# Mutating a minibinder against steroid delta-isomerase

A tyrosine stands out at this site on steroid delta-isomerase from Bacteroidota, offering both a ring to pack against and a hydroxyl for hydrogen bonding. Around it lie greasy side chains and several arginines.

Target sequence: MAQESIETIAEKLAQEQLDAYNNRDADAFILPYAENVKVFNFPDQLLYEGRDEMYGLYGRMFSRTPDLHCKLVNRIVLGNTVIDQEEVTIRKEEPPMRAIAIYKIIDGKIAEVYFIRED

Starting 71-residue minibinder: KEEKTEEELDAEALLADKALSREFYKQFFGDEVFASEEELDEFMRLAKGKTVKEQAKILLEFARKNKKRRQ

A model of the two together, with the target as the first chain:
Amino acid sequence: MAQESIETIAEKLAQEQLDAYNNRDADAFILPYAENVKVFNFPDQLLYEGRDEMYGLYGRMFSRTPDLHCKLVNRIVLGNTVIDQEEVTIRKEEPPMRAIAIYKIIDGKIAEVYFIRED
Amino acid sequence: KEEKTEEELDAEALLADKALSREFYKQFFGDEVFASEEELDEFMRLAKGKTVKEQAKILLEFARKNKKRRQ
Repeated sequence: MAQESIETIAEKLAQEQLDAYNNRDADAFILPYAENVKVFNFPDQLLYEGRDEMYGLYGRMFSRTPDLHCKLVNRIVLGNTVIDQEEVTIRKEEPPMRAIAIYKIIDGKIAEVYFIRED
Repeated sequence: KEEKTEEELDAEALLADKALSREFYKQFFGDEVFASEEELDEFMRLAKGKTVKEQAKILLEFARKNKKRRQ
């Protein structure tokens, strides 16, 4: 089979979790992530770690937010890094929130996530 | 196993997601948690550098104080 570049792999993984997010499918959502994934508020505020922790958090969030939808506005791929500019609807009657998510791929999985939120 | 309330688990889940902002805190948690803009400002200061588990505990202390004040 053809070998994929690190950039192709990185973008595929970022897209897989985004698609799962938009389906509110926690089982699918966690598959692209490393078992020991670390999730930060940029630059270095650890929010949580571990794919098992992520599963519990997102399973609950998805069940509480049936209107949840993340619109991908722009994507930058550079080596093992994907940067997504996003607009996230949490409640359909409220304006969407704006965010950036930064994904770092190591050993074929998303190992680190950094969020930048509009203050 | 921890004996977290549904409120605590909900707070952790919402605090973990990418789309948090000052406006989200105001709209989602509202006056039931933050009695004033000053209390929201204080929460945001206390939440800096904290994990979602730590932030949820802080959030619920604000909720507890405001519930007590209303009684």

All structures and binding outcomes here come from computation, not from experiment.

That tyrosine is target Tyr21, and the binder's first helix meets it with Asp17 and Lys18. Each candidate adds binder mutations to the current lead, initially the starting design, and is compared with it.

## Ala13Arg + Asp17Met + Phe28Glu

Predicted affinity decreases sharply, and no reliable pose emerges. Ala13 sits against target Leu57, Arg60 and Met61, where an arginine would probably be crowded and repelled. Methionine cannot reproduce Asp17's hydrogen bonds to target Tyr21 and Tyr58, and Glu28 removes a ring from target Arg91.

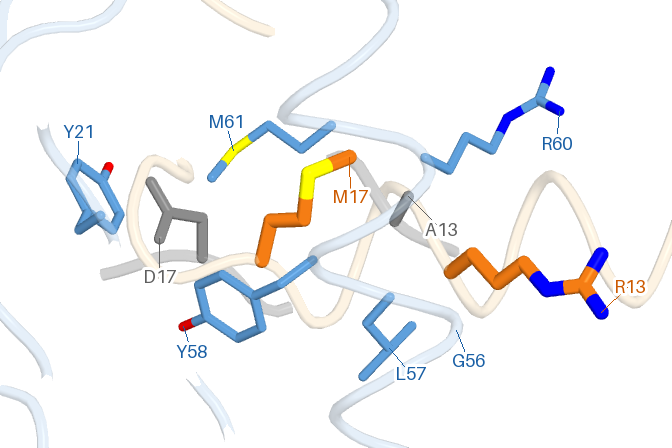
Asp17Met and Ala13Arg near target Tyr21, Tyr58 and Arg60, with old side chains gray, new ones orange and target residues blue. These views use one predicted model apiece and draw its polar contacts as dashes; the text goes by what most predictions agree on, which may be fewer bonds.

## Leu9Gln + Glu12Val + Lys18Val

This candidate is a much poorer predicted binder, with no trustworthy placement. Val12 removes a negative charge near target Glu53, but Gln9 replaces the leucine resting on target Arg60. Val18 gives up a salt bridge to target Glu86 and may be too short to compensate through packing.

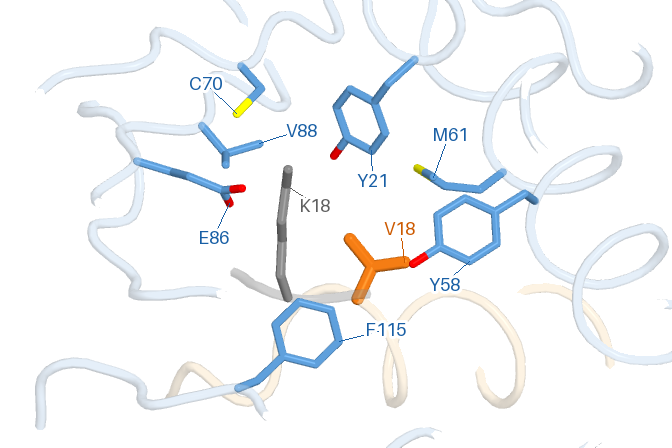
Lys18Val among target Tyr21, Glu86 and Phe115.

## Asp10Ser + Lys18Ser + Tyr25Trp

The trio underperforms badly in silico and leaves the pose uncertain. Serines cannot form the salt bridges that link Asp10 to target Arg60 and Arg64, and Lys18 to target Glu86. Tyr25 has no stable target contact to lose.

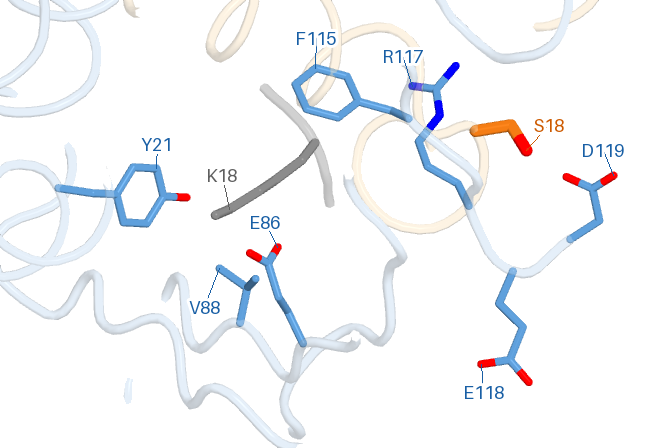
Lys18Ser, laid onto the earlier pose, near target Tyr21 and Glu86.

## Leu14Ile + Ala16Val + Lys18Leu

Predicted affinity falls steeply, without a dependable pose. Leu14 only grazes the target, but Ala16 nestles against target Tyr48 and Leu57, where a branched valine may not fit. Leu18 also forfeits lysine's salt bridge.

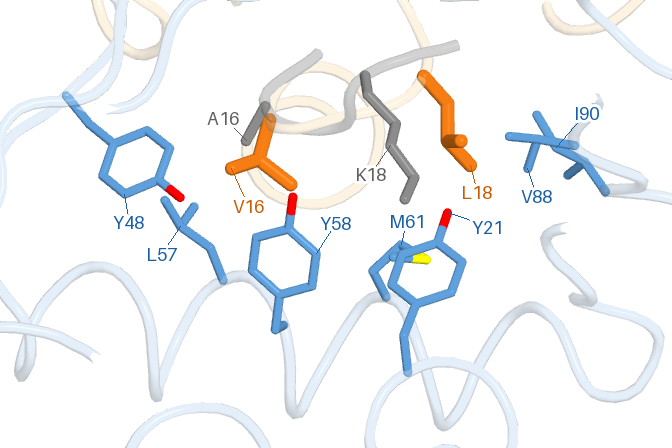
Lys18Leu and Ala16Val, laid onto the earlier pose, near target Tyr21, Tyr48 and Leu57.

## Lys18Phe + Leu20Gly + Lys53Arg

The result is a better predicted binder and becomes the current lead. Phe18 leaves lysine's partners, including target Tyr21 and Glu86, and packs against target Val88 and Ile90, a greasy surface suited to a ring.

Gly20 loses leucine's packing on target Arg117, but neighboring binder Ala19 gains backbone hydrogen bonds to target Asn41 and Arg117, perhaps because glycine frees the loop. Arg53, in the fourth helix, keeps the salt bridge to target Glu53. The mutations arrive together, so none can claim the gain alone.

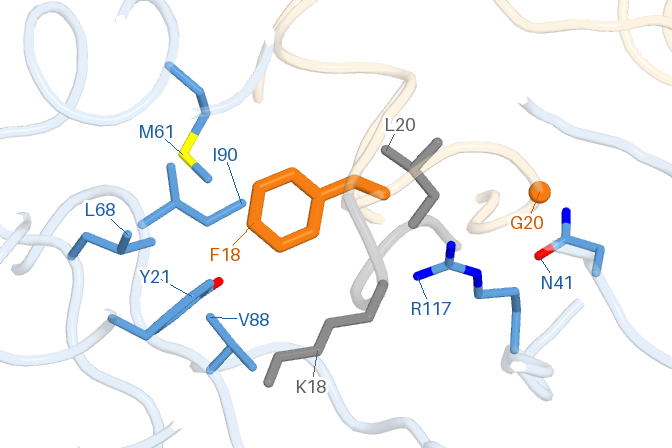
Lys18Phe and Leu20Gly near target Val88, Ile90 and Arg117, with the old binder laid onto the new pose.

## Ala13Leu + Lys48Leu + Lys50Arg

Against the new lead, this candidate underperforms heavily in silico. Leu13 holds none of alanine's contacts, and binder Ala16 slips off target Tyr48, suggesting that extra bulk displaces the helix. The loop mutations change little locally: Leu48 still brushes target Gln45, and Arg50 keeps its backbone hydrogen bond there.

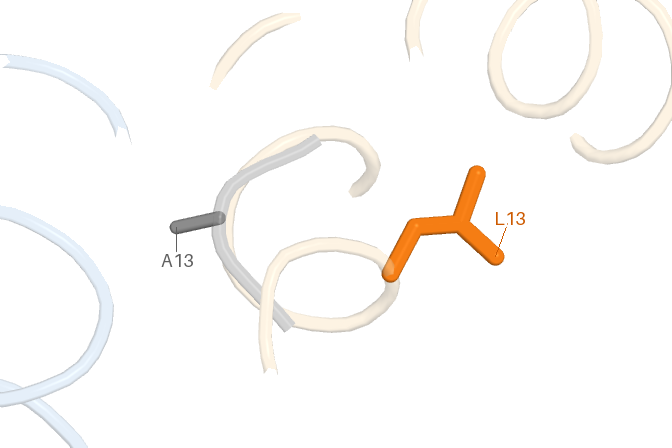
Ala13Leu, with the old binder laid onto the new pose and no target residue near enough to draw.

## Glu6Asp + Ala13Ile + Gln27Leu

A large decrease in predicted affinity follows. The shorter Asp6 loses glutamate's salt bridges to target Arg60 and Arg64. Ile13 touches target Arg60 and Met61 but no longer Leu57. In the second helix, Leu27 drops glutamine's backbone hydrogen bond to target Arg91 and its packing on target Glu94 and Met97.

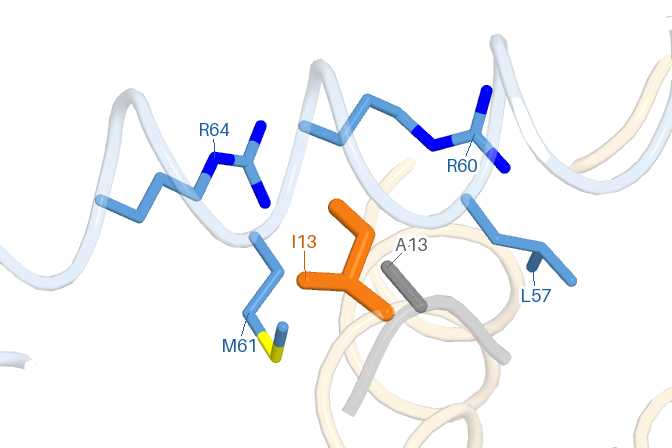
Ala13Ile beside target Leu57, Arg60 and Met61.

## Asp10Ser + Thr51Phe + Arg53His

This combination is a poorer predicted binder. Ser10 hydrogen-bonds to target Arg64 but lacks aspartate's salt bridges, and His53 no longer pairs with target Glu53. Phe51 gains packing on target Leu46, and binder Glu12 finds target Arg60, apparently too little to offset the losses.

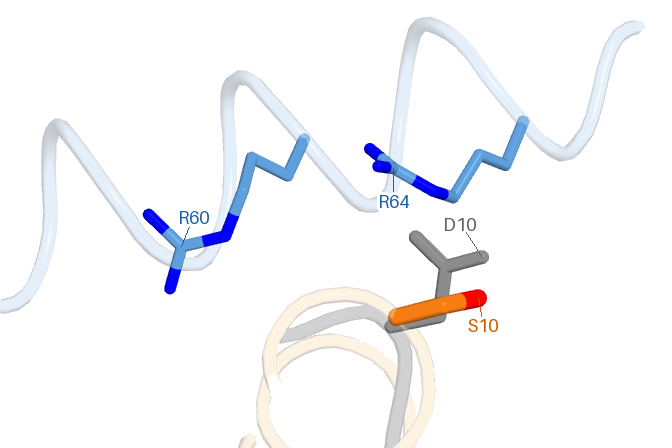
Asp10Ser facing target Arg60 and Arg64.

## Asp10Glu + Phe18Gly + Gln27Glu

Modelled affinity decreases greatly. Glu10 keeps the charge yet loses the salt bridges to target Arg60 and Arg64, so reach and geometry seem to matter too. Gly18 has no side chain to cover target Val88 and Ile90, and Glu27 loses steady contact with the target.

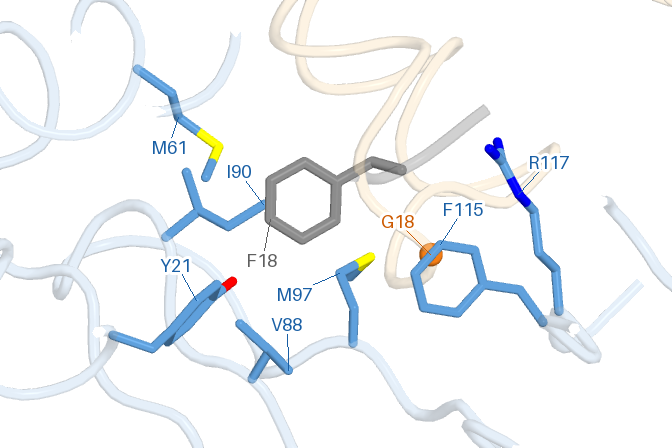
Phe18Gly near target Val88, Ile90 and Met97.

## Asp10Trp + Ala16Trp + Arg22Tyr

The candidate does far worse in silico, with no credible pose. Trp10 removes an acid facing the target arginines, while Trp16 probably overfills alanine's space at target Tyr48 and Leu57. Tyr22 replaces an arginine lying against target Asp119.

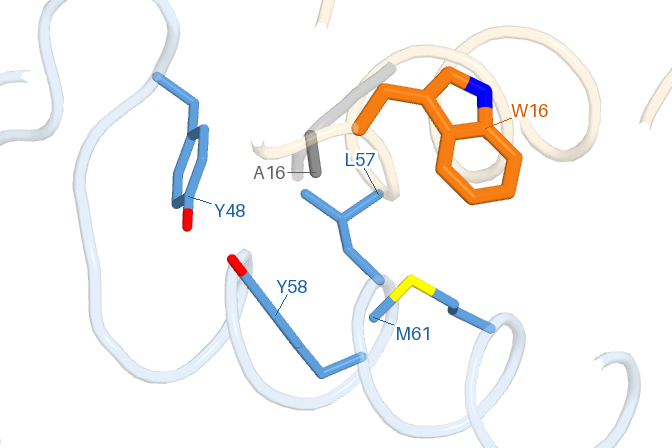
Ala16Trp beside target Tyr48 and Leu57.

## Glu6Thr + Phe18Ala + Gln27Tyr

Here predicted affinity drops a long way, and the placement is unresolved. Thr6 cannot form salt bridges with the target arginines, and Ala18 is probably too small to reach target Val88 and Ile90. Tyr27 brings a bulky ring to glutamine's spot by target Arg91.

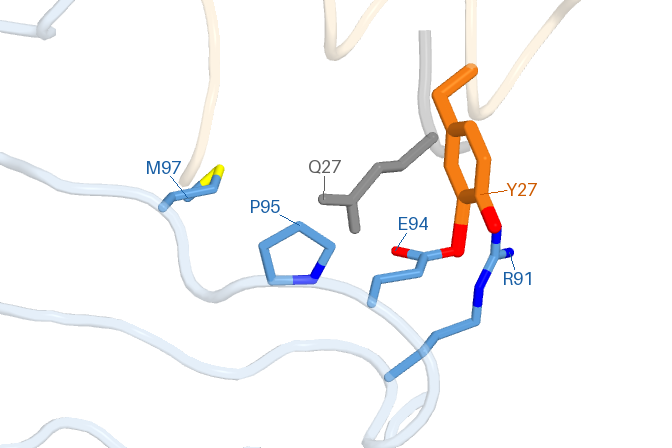
Gln27Tyr near target Arg91, Glu94 and Met97.

## Leu14Val + Ala19Asp + Gly49His

These mutations make a far poorer predicted binder, though the contacts do not explain why. Asp19 still hydrogen-bonds to target Asn41 and Arg117 and adds packing on target Leu47. Val14 loses only glancing contacts, His49 still skims target Gln45, and binder Gln27 leaves target Met97.

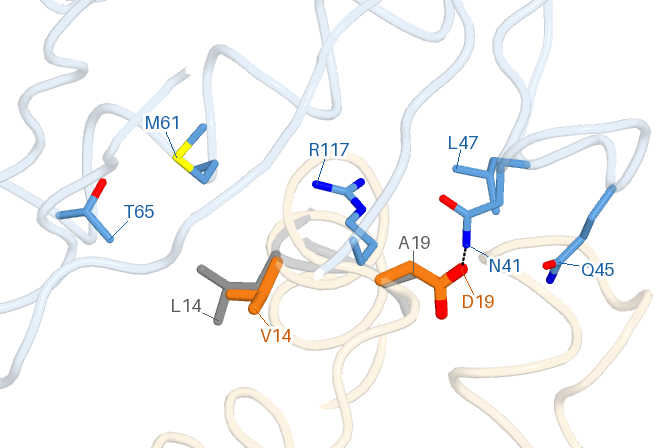
Ala19Asp and Leu14Val near target Asn41, Leu47 and Met61.

## Ala13Leu + Phe18Gly + Val52Pro

In silico, this set underperforms severely and yields no convincing pose. It enlarges the snug Ala13 and deletes the Phe18 ring. Val52 packs on target Leu47 and shares a backbone-to-backbone hydrogen bond with it, which proline, lacking an amide hydrogen, could disrupt.

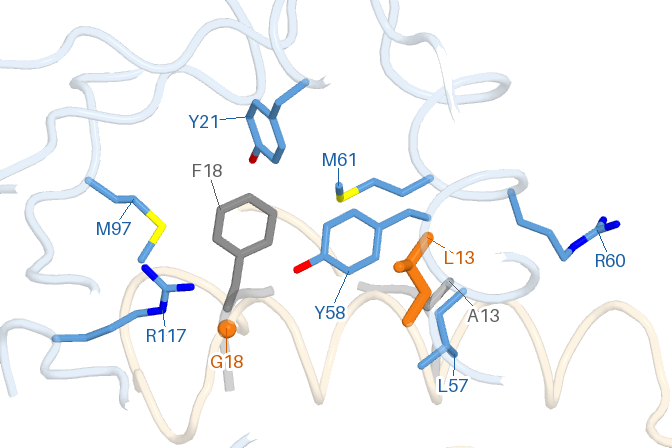
Ala13Leu and Phe18Gly near target Leu57, Met61 and Met97.

## Ala16Met + Asp17Ser + Ser21Val

Predicted affinity is much lower, and the pose is in doubt. Met16 may crowd target Tyr48 and Leu57, while Ser17 is probably too short to replace aspartate's hydrogen bonds to target Tyr21 and Tyr58. Binder Ser21 makes only light contact to begin with.

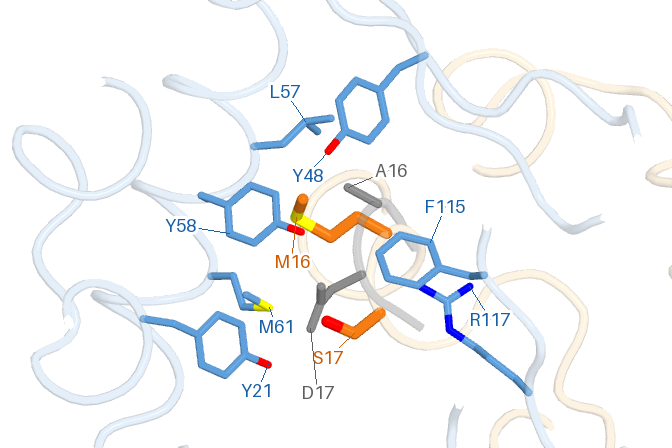
Ala16Met and Asp17Ser near target Tyr21, Tyr48 and Tyr58.

## Glu23Met + Gln27Asn + Phe28Met

This second-helix candidate outperforms the current lead in silico and replaces it. Glu23 only grazes target Met97, whereas Met23 packs against it, a plausible hydrophobic match. Asn27 retains the backbone hydrogen bond to target Arg91 while giving up glutamine's packing, and Met28 covers target Ile90 and Arg91 as phenylalanine does. The new methionine pairing could explain the gain, but no candidate isolates it.

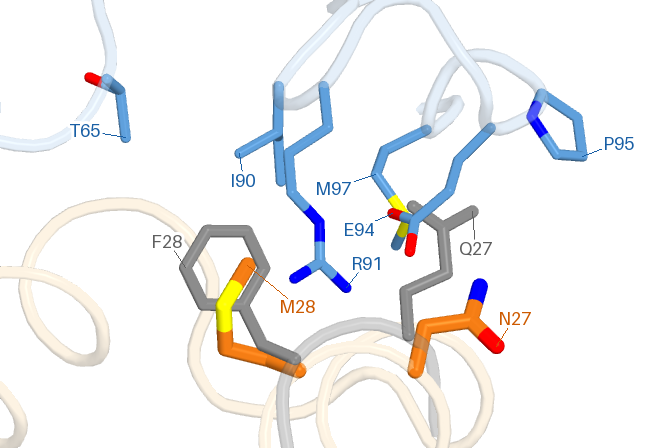
Gln27Asn and Phe28Met near target Ile90, Arg91 and Met97.

## Leu14Tyr + Leu40Phe + Lys65Arg

Predicted affinity decreases. Tyr14 turns a glancing touch into packing on target Thr65, but binder Asp10 loses its packing on target Arg64 and binder Phe24 leaves target Met97. Binder positions 40 and 65 have no steady target contact before or after, so the cause remains unclear.

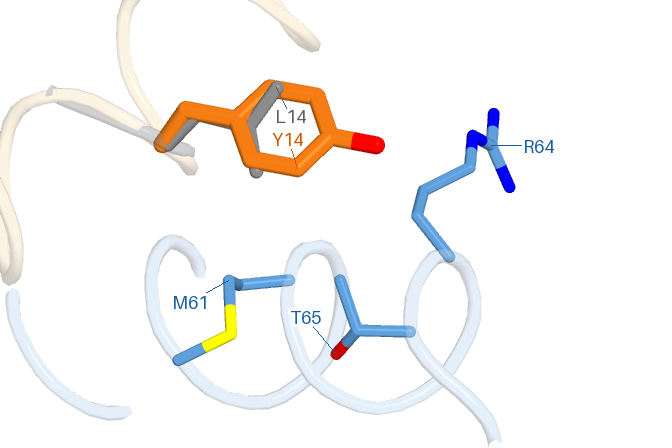
Leu14Tyr near target Met61, Arg64 and Thr65.

## Leu14Val + Phe18Asn + Lys50Gln

The outcome is a considerably poorer predicted binder. Small, polar Asn18 only brushes the greasy surface that phenylalanine packs against, and binder Glu12 again approaches the like-charged target Glu53. Val14 stays peripheral, and Gln50 preserves the backbone hydrogen bond to target Gln45.

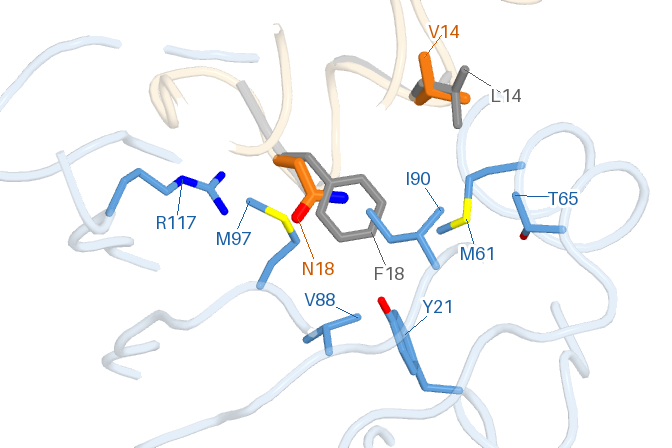
Phe18Asn and Leu14Val near target Met61, Val88 and Ile90.

## Glu12Lys + Ala13Gln + Arg53Ser

This candidate underperforms by a wide margin in silico, with no reliable pose. Gln13 again enlarges a closely packed alanine, and Ser53 cannot keep the salt bridge to target Glu53. Lys12 reverses the charge of a residue that only skims target Leu57.

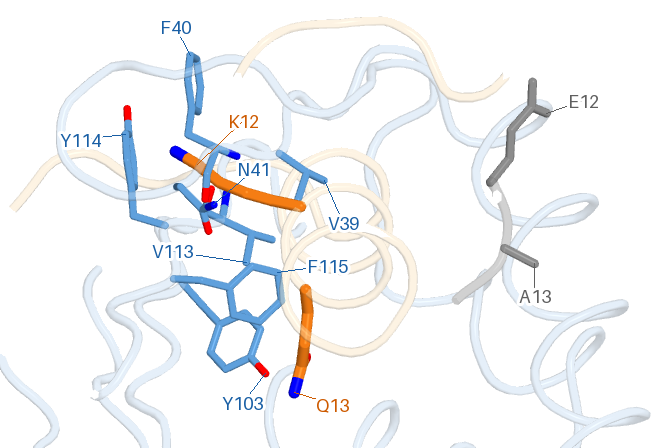
Ala13Gln and Glu12Lys, laid onto the earlier pose, with target Phe40, Asn41 and Phe115 drawn.

## Lys18Phe + Leu20Gly + Glu23Met + Gln27Asn + Phe28Met + Lys53Arg

The best design overall carries these six mutations. It is a far better predicted binder than the start, and its interface is modelled with confidence.

Final sequence: KEEKTEEELDAEALLADFAGSRMFYKNMFGDEVFASEEELDEFMRLAKGKTVREQAKILLEFARKNKKRRQ

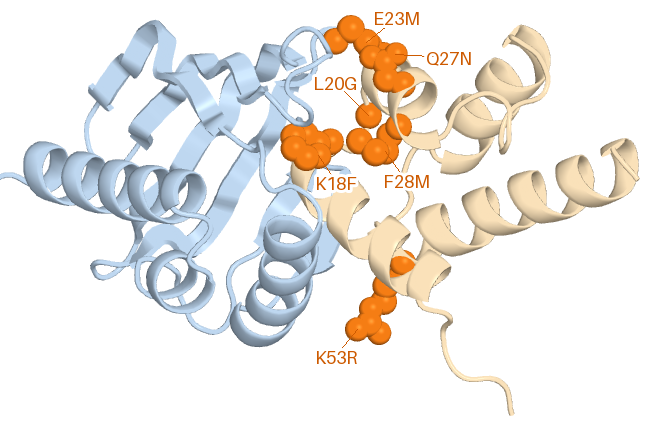
The final complex, with the target pale blue, the binder pale orange and mutated side chains as orange spheres.

## What this target wants

Because the mutations come in groups, each positional preference is an inference. Along the binder's first helix, the predictions favor Glu6 and Asp10 facing target Arg60 and Arg64, small alanines at 13 and 16 against target Leu57, and Asp17 hydrogen-bonding to target Tyr21 and Tyr58.

They also favor hydrophobic cover for target Val88, Ile90 and Met97, supplied by binder Phe18, Met23, Phe24 and Met28. Backbone hydrogen bonds link binder Ala19, next to the flexible Gly20, to target Asn41 and Arg117, Asn27 to target Arg91, and Val52 to target Leu47. A long, positive side chain at binder position 53 suits target Glu53.

The predictions argue against adding bulk at binder position 13 or 16, shrinking the ring at 18, or replacing the acids at 6, 10 and 17. At 6 and 10, even candidates that keep the charge lose the salt bridges.